# Mutating a minibinder against Streptococcus RepA

The target was the replication-associated protein RepA from Streptococcus.

Target sequence: MDYCDDYYYYLPKALLFEEEYRDLSPYAIIFYILLLSKKEEAVEMGWVDDDGEIYLAYTREELAGMFGFSTSRITNLKYRLQIADLITVYKHNPLLHQPDRIYVKEL

Starting binder: PTAKLEDVDPDKKYLYVYTFNLDDDDARLIPSEMDGNTLDLTGDVKPGDNLAALIIEEEDGELFVRLVRFVVQ

Structure prediction before any mutation:
């Protein structure tokens, strides 16, 4: 997959300079800014909960396809961001075949 | 093998470049001291599917990342 991108992704300085993020890998930082960039598209998709909070409802496979990562890499990176408290993941209802909701913390 | 990124905006201030080999999870930090026209990564990247994250500082001090994906033979 060719990923030729003129887009500039905002990088919160806290990720580079704050002690609480010192163990966050460069891979995880890139994944976070990619997720953060999707919040405007999420609003267009109607992914706003009853409290007005934006969430991402992409499946693991959709994230893998959009970013050109393997699905196992997506799983690992989601875990890393949860540990760092940069995202919160709410599990789907399997009976309704709904994807998980991913809330991305803004810094 | 050569690995040169062209069309790098010469008006941007590049602070760092991270390179990632997507085939083996290898990631490296390369400080950028280039003049910004062409970024030469020859010798700093492995063969395979790679991602470069170019970290840019704007005039107001905010940071941005440009992503470039490329294959090294």
């Amino acid at each position: 997959m060719d990923y030729c991108d003129d887009y500039y992704y905002y990088l919160p300085k806290a990720l580079l300079f704050e002690e609480e993020y010192r163990d966050l890998s460069p891979y995880a930082i890139i994944f976070y800014i990619l997720l953060l960039s999707k919040k405007e598209e999420a609003v267009e998709m109607g992914w706003v909960d009853d409290d007005g909070e934006i969430y991402l409802a992409y499946t693991r496979e959709e994230l893998a396809g959009m970013f050109g990562f393997s699905t196992s890499r997506i799983t690992n990176l989601k875990y890393r961001l949860q540990i760092a408290d940069l995202i919160t993941v709410y599990k789907h209802n399997p009976l309704l075949h709904q994807p998980d909701r991913i809330y991305v913390k803004e810094l | 093998p050569t690995a040169k990124l062209e069309d790098v905006d010469p008006d941007k201030k590049y602070l760092y470049v991270y390179t990632f080999n997507l085939d083996d999870d290898d990631a490296r930090l390369i400080p950028s001291e280039m003049d910004g026209n062409t970024l030469d990564l020859t010798g700093d990247v492995k063969p395979g599917d790679n991602l470069a994250a170019l970290i840019i500082e704007e005039e107001d001090g905010e940071l941005f990342v440009r992503l470039v994906r490329f294959v090294v033979q």

All structures and outcomes here were computed, not measured, and real binding may differ.

## Trial 1: P1M + F64K

P1M + F64K was predicted to be strongly deleterious. The binder's F64, on strand 7, had rested against target Y8, Y9 and Y10, whereas P1 had no consistent contact. The mutant could not be placed reliably on RepA. Lysine was probably a poor substitute for a ring among those tyrosines, although the mutations were not separated.

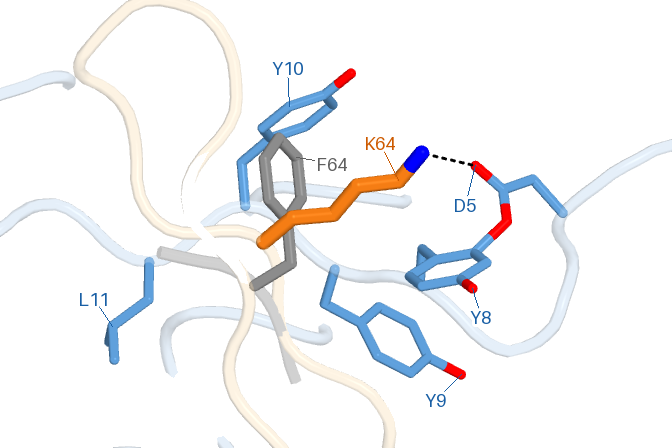
F64K beside target Y8, Y9 and Y10, with the old side chain in gray, the new one in orange and target residues in blue. Dashes in these pictures mark polar contacts in a single prediction; the text goes by what most predictions agree on, which may be fewer bonds.

## Trial 2: V65I + R69Y

V65I + R69Y was neutral in silico and was not kept. I65 preserved valine's backbone hydrogen bond to target Y9 and contact with L11, while trading target I33 for I30. Y69 touched target M1 instead of hydrogen bonding to Y3 and G68. New contacts elsewhere, including binder L51 against target Y3, may have compensated.

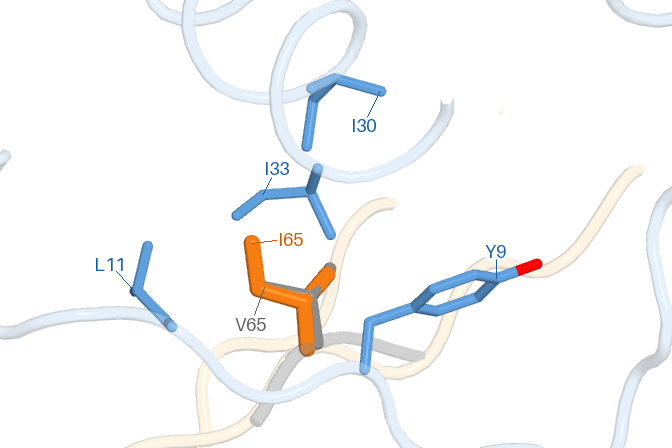
V65I among target Y9, L11, I30 and I33.

## Trial 3: Y18F + L22K

Y18F + L22K underperformed the working design, still the starting sequence, in silico. Position 18 met target P26 with or without its hydroxyl. Loop residue L22 had lain against target Y27 and F69 and made a backbone hydrogen bond to R73, none of which lysine retained. That made L22K the likelier cause.

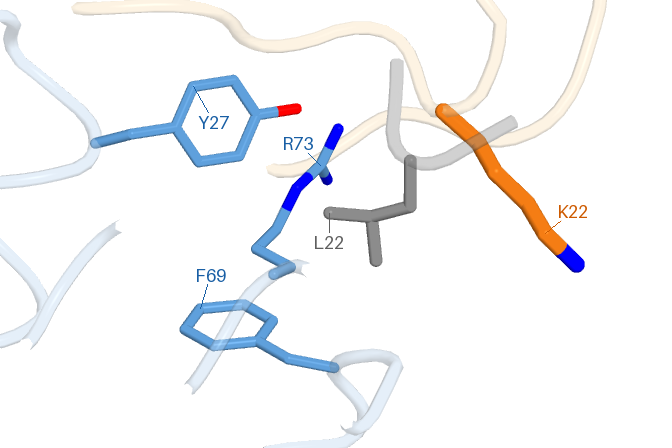
L22K near target Y27, F69 and R73.

## Trial 4: V65F + R66W

With V65F + R66W, the binder underperformed badly in silico. V65 had fitted against target L11 and I33, while R66 formed a salt bridge with target D6, hydrogen bonded to the D5 backbone and leaned on Y8. No dependable complex emerged, perhaps because the large rings crowded the interface or because the positive charge was missed.

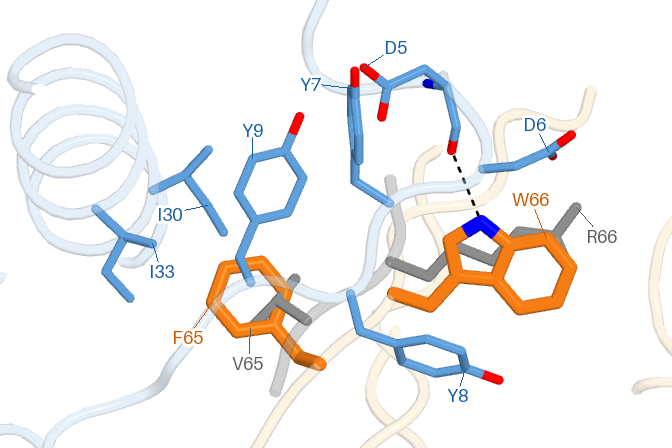
V65F + R66W with target D5, D6, Y8, Y9 and I33.

## Trial 5: F20I + V65I

F20I + V65I was predicted to be neutral, leaving the working design unchanged. On strand 2, F20 had spanned target P26, Y27 and I30, but isoleucine reached only Y27. I65 held on to target Y9 and L11 while losing I33. An aromatic ring therefore seemed dispensable at position 20.

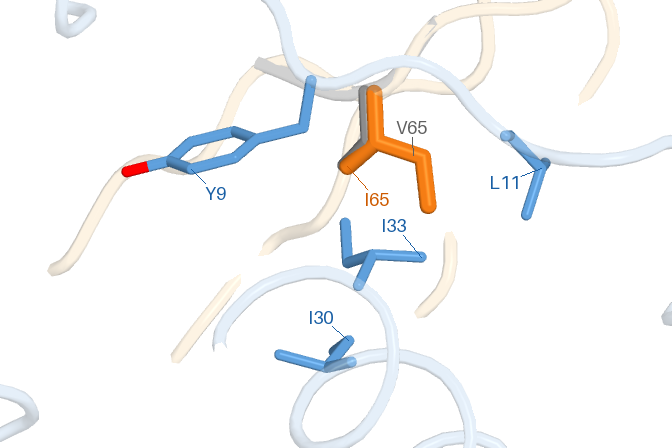
V65I alongside target Y9, L11, I30 and I33.

## Trial 6: V65I + R66D

The prediction for V65I + R66D was severely deleterious, with no trustworthy binding mode. Since V65I had been tolerated twice, suspicion fell on R66D. It replaced the arginine that paired with target D6 with a negative charge, which the acidic D5 and D6 would be expected to repel.

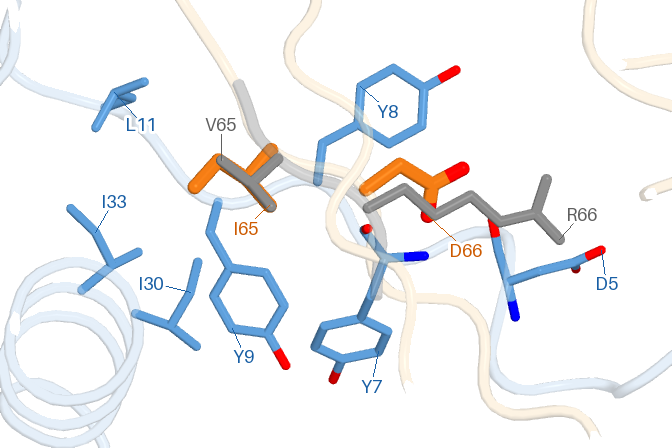
V65I + R66D near target D5, Y8, Y9 and L11.

## Trial 7: D25L + L63E

D25L + L63E underperformed by a wide margin in silico. The binder's D25 had formed a salt bridge with target R73, and L63 had paired with the backbone of target L11 while nestling against L11 and K13. The mutant's placement was uncertain. Either removing the ion pair or partly burying a carboxylate could have been responsible.

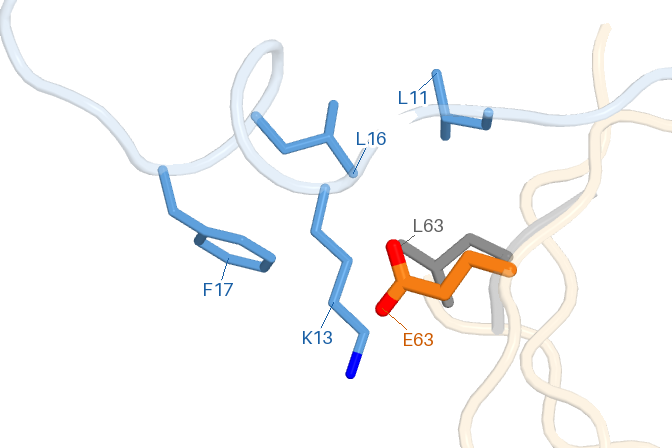
L63E beside target L11, K13, L16 and F17.

## Trial 8: V65I + R66F

V65I + R66F was predicted to be deleterious. I65 kept its backbone bond to target Y9 but lost L11. F66 still covered target Y8, without arginine's polar links to D5 and D6. The setback was milder than with aspartate, plausibly because phenylalanine preserved packing and added no repulsion.

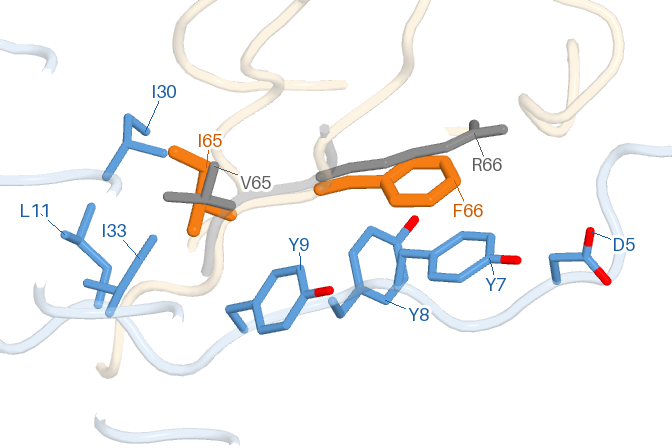
V65I + R66F with target D5, Y8, Y9 and I33.

## Trial 9: E62D + L63K

E62D + L63K came out as strongly deleterious in the prediction, which found no convincing complex. The binder's E62 had only grazed target Y10 and K13, whereas L63 sat against L11 and K13. Both charges had now fared badly at position 63, suggesting a need for hydrophobic packing, though neither was tried alone.

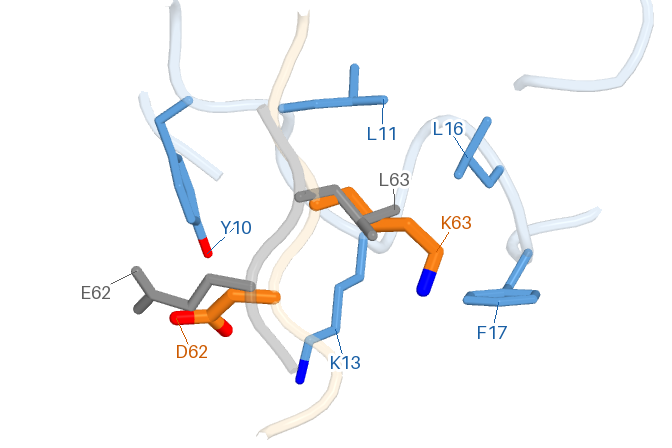
E62D + L63K near target Y10, L11, K13 and L16.

## Trial 10: I56Y + R69G

In silico, I56Y + R69G greatly underperformed the working design. I56, on strand 6, had touched target Y8, and R69 had engaged target Y3 and G68. Without a reliable mutant pose, the cause remained open: tyrosine may have been too bulky, or glycine may have loosened strand 7.

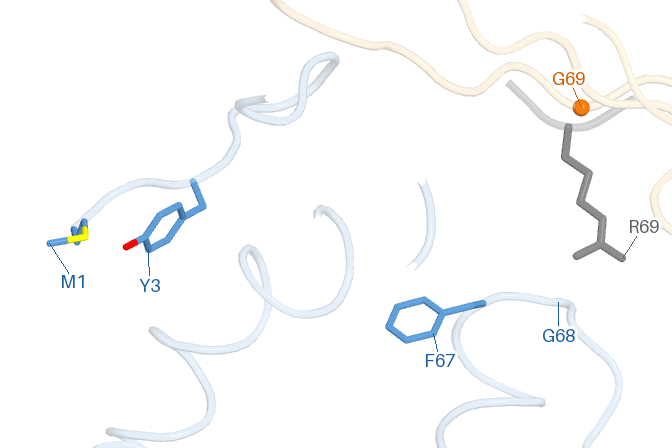
R69G beside target M1, Y3, F67 and G68.

## Trial 11: L22Q + I55P

L22Q + I55P was deleterious in silico. Glutamine gave up leucine's contacts with target Y27, F69 and R73, as lysine had, and P55 lost isoleucine's contact with target L11. Proline also lacks a backbone NH and may have disturbed strand 6, so both mutations were plausible contributors.

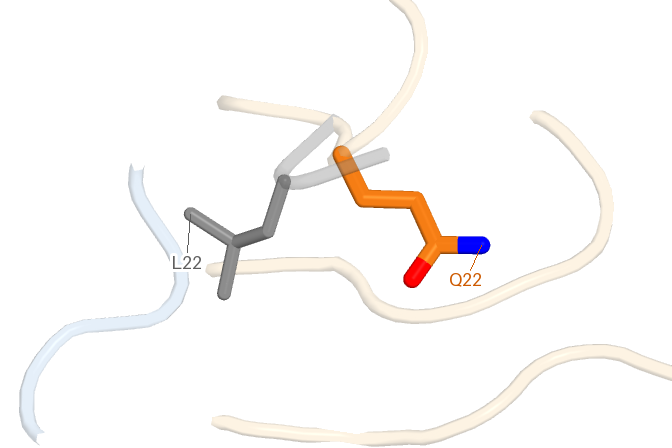
L22Q, with the old binder overlaid on the new pose and no target residue close enough to draw.

## Trial 12: R28K + I56V

R28K + I56V made no appreciable predicted difference and was not retained. Neither residue at position 28 consistently reached RepA. Valine met target Y8 just as isoleucine had, so the smaller branched side chain appeared sufficient.

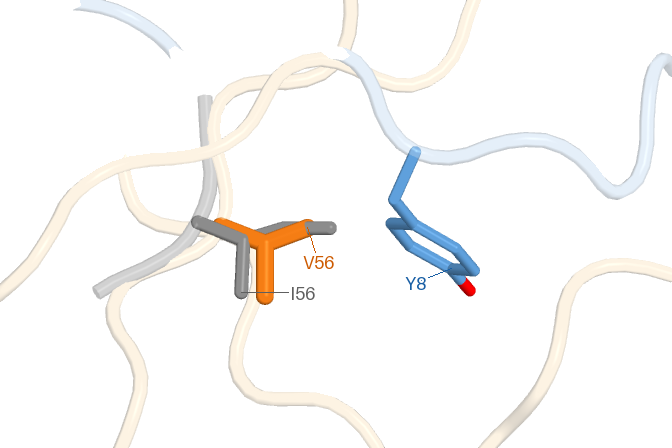
I56V next to target Y8.

## Trial 13: F20L + I56V

F20L + I56V far outperformed the working design in silico and replaced it. L20 kept phenylalanine's partners, target P26, Y27 and I30, and V56 stayed against target Y8. Elsewhere, binder D24 gained backbone hydrogen bonds to target Y27 and R73, and binder D26 to target Y27. Leucine may have let the neighboring loop settle while covering more of the target helix than isoleucine had, but this pair did not isolate its effect.

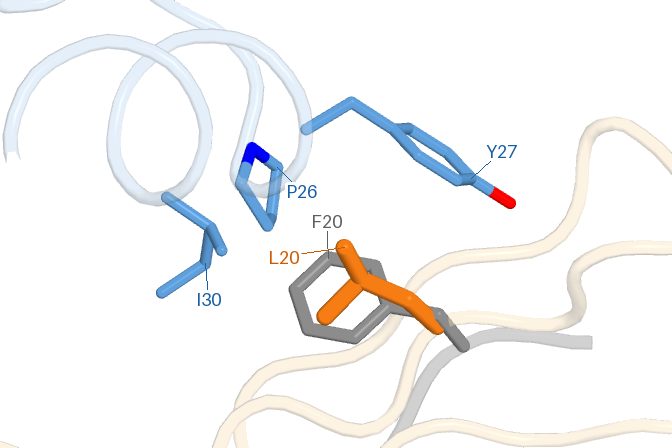
F20L against target P26, Y27 and I30.

## Trial 14: D40N + G43A

Adding D40N + G43A was predicted to be beneficial, and both mutations joined the working design. Neither position 40, on strand 5, nor position 43, in a loop, had a lasting contact with RepA before or after. The contacts did not explain the gain.

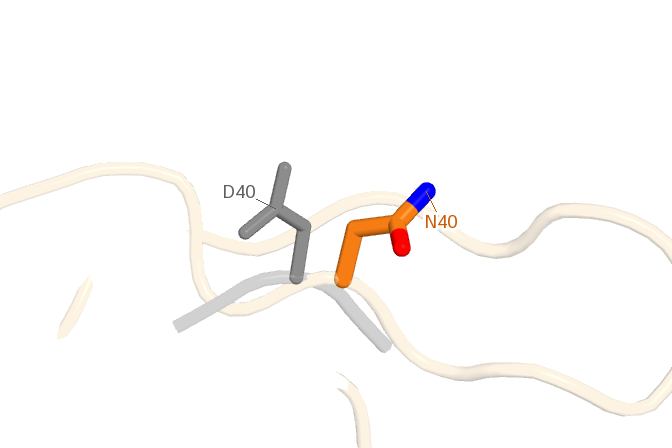
D40N, with no target residue near enough to be shown.

## Trial 15: L20F + R28K

L20F + R28K underperformed the updated working design in silico. The restored phenylalanine still met target P26, Y27 and I30, but binder N21 lost its backbone hydrogen bond to target Y27. This supported a preference for leucine at position 20, although an indirect cost from K28, which stayed off the interface, could not be excluded.

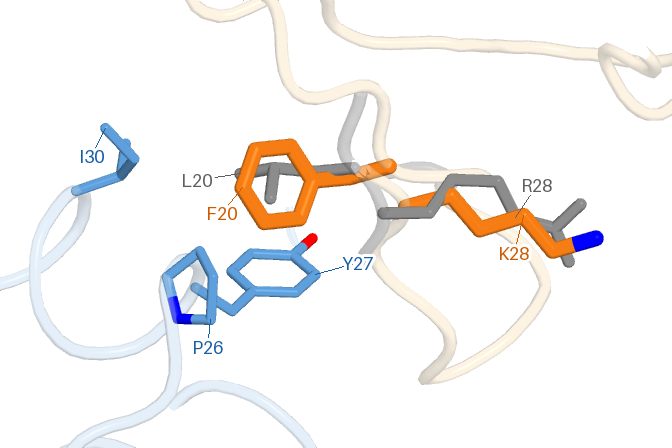
L20F + R28K with target P26, Y27 and I30.

## Trial 16: L51F + L67E

L51F + L67E was predicted to be highly deleterious. The binder's L51 had touched target Y3, and L67 had occupied a patch formed by target Y3, Y9, I30 and L34. The mutant had no credible pose. Burying glutamate in that hydrophobic patch was probably costly, though the larger F51 may also have interfered.

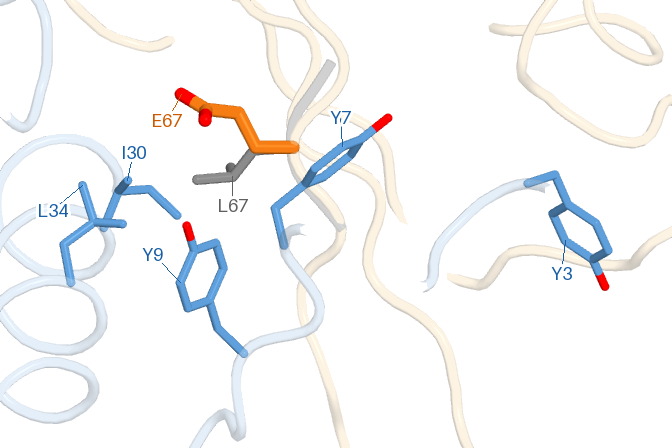
L67E among target Y3, Y9, I30 and L34.

## Trial 17: M34V + L67I

M34V + L67I was about level with the working design in silico and was not adopted. Binder position 34 made no regular contact either way. I67 retained target Y3, Y9 and L34 but lost I30, suggesting that this patch tolerated another hydrophobic shape.

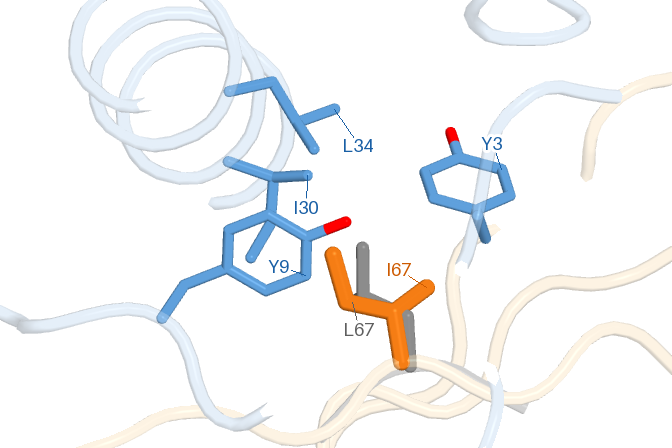
L67I beside target Y3, Y9, I30 and L34.

## The final design

The best design carried F20L + D40N + G43A + I56V and far outperformed the starting binder in silico, with a confidently predicted interface.

Final sequence: PTAKLEDVDPDKKYLYVYTLNLDDDDARLIPSEMDGNTLNLTADVKPGDNLAALIVEEEDGELFVRLVRFVVQ

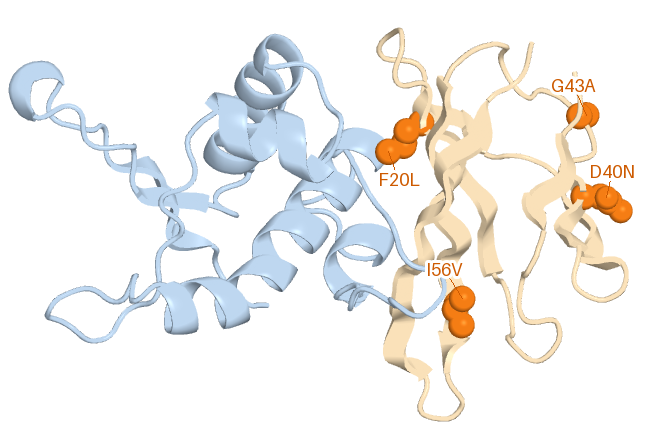
The final complex, with RepA in pale blue, the binder in pale orange and side chains that differ from the start as orange spheres.

## What RepA wanted from a binder

The predictions favored a binder whose strand 7 paired with the backbone of target L11 and Y9 through L63 and V65. Along that strand, they favored leucine at 63, an aromatic ring at 64, valine or isoleucine at 65, and leucine or isoleucine at 67. Arginine suited position 66, with a salt bridge to target D6 at the start and D5 at the end.

Around target P26, Y27, I30 and F69, the preferred arrangement had leucines at binder positions 20 and 22, with the binder's acidic D25 nearby facing target R73. On strand 6, compact hydrophobic residues at 55 and 56 covered target L11 and Y8.

Because mutations came in pairs, the warnings for individual positions were inferences. The predictions argued against charges at 63, 64 or 67, an acid at 66, polar residues at 22, bulky rings at 56, 65 or 66, and proline at 55 or glycine at 69.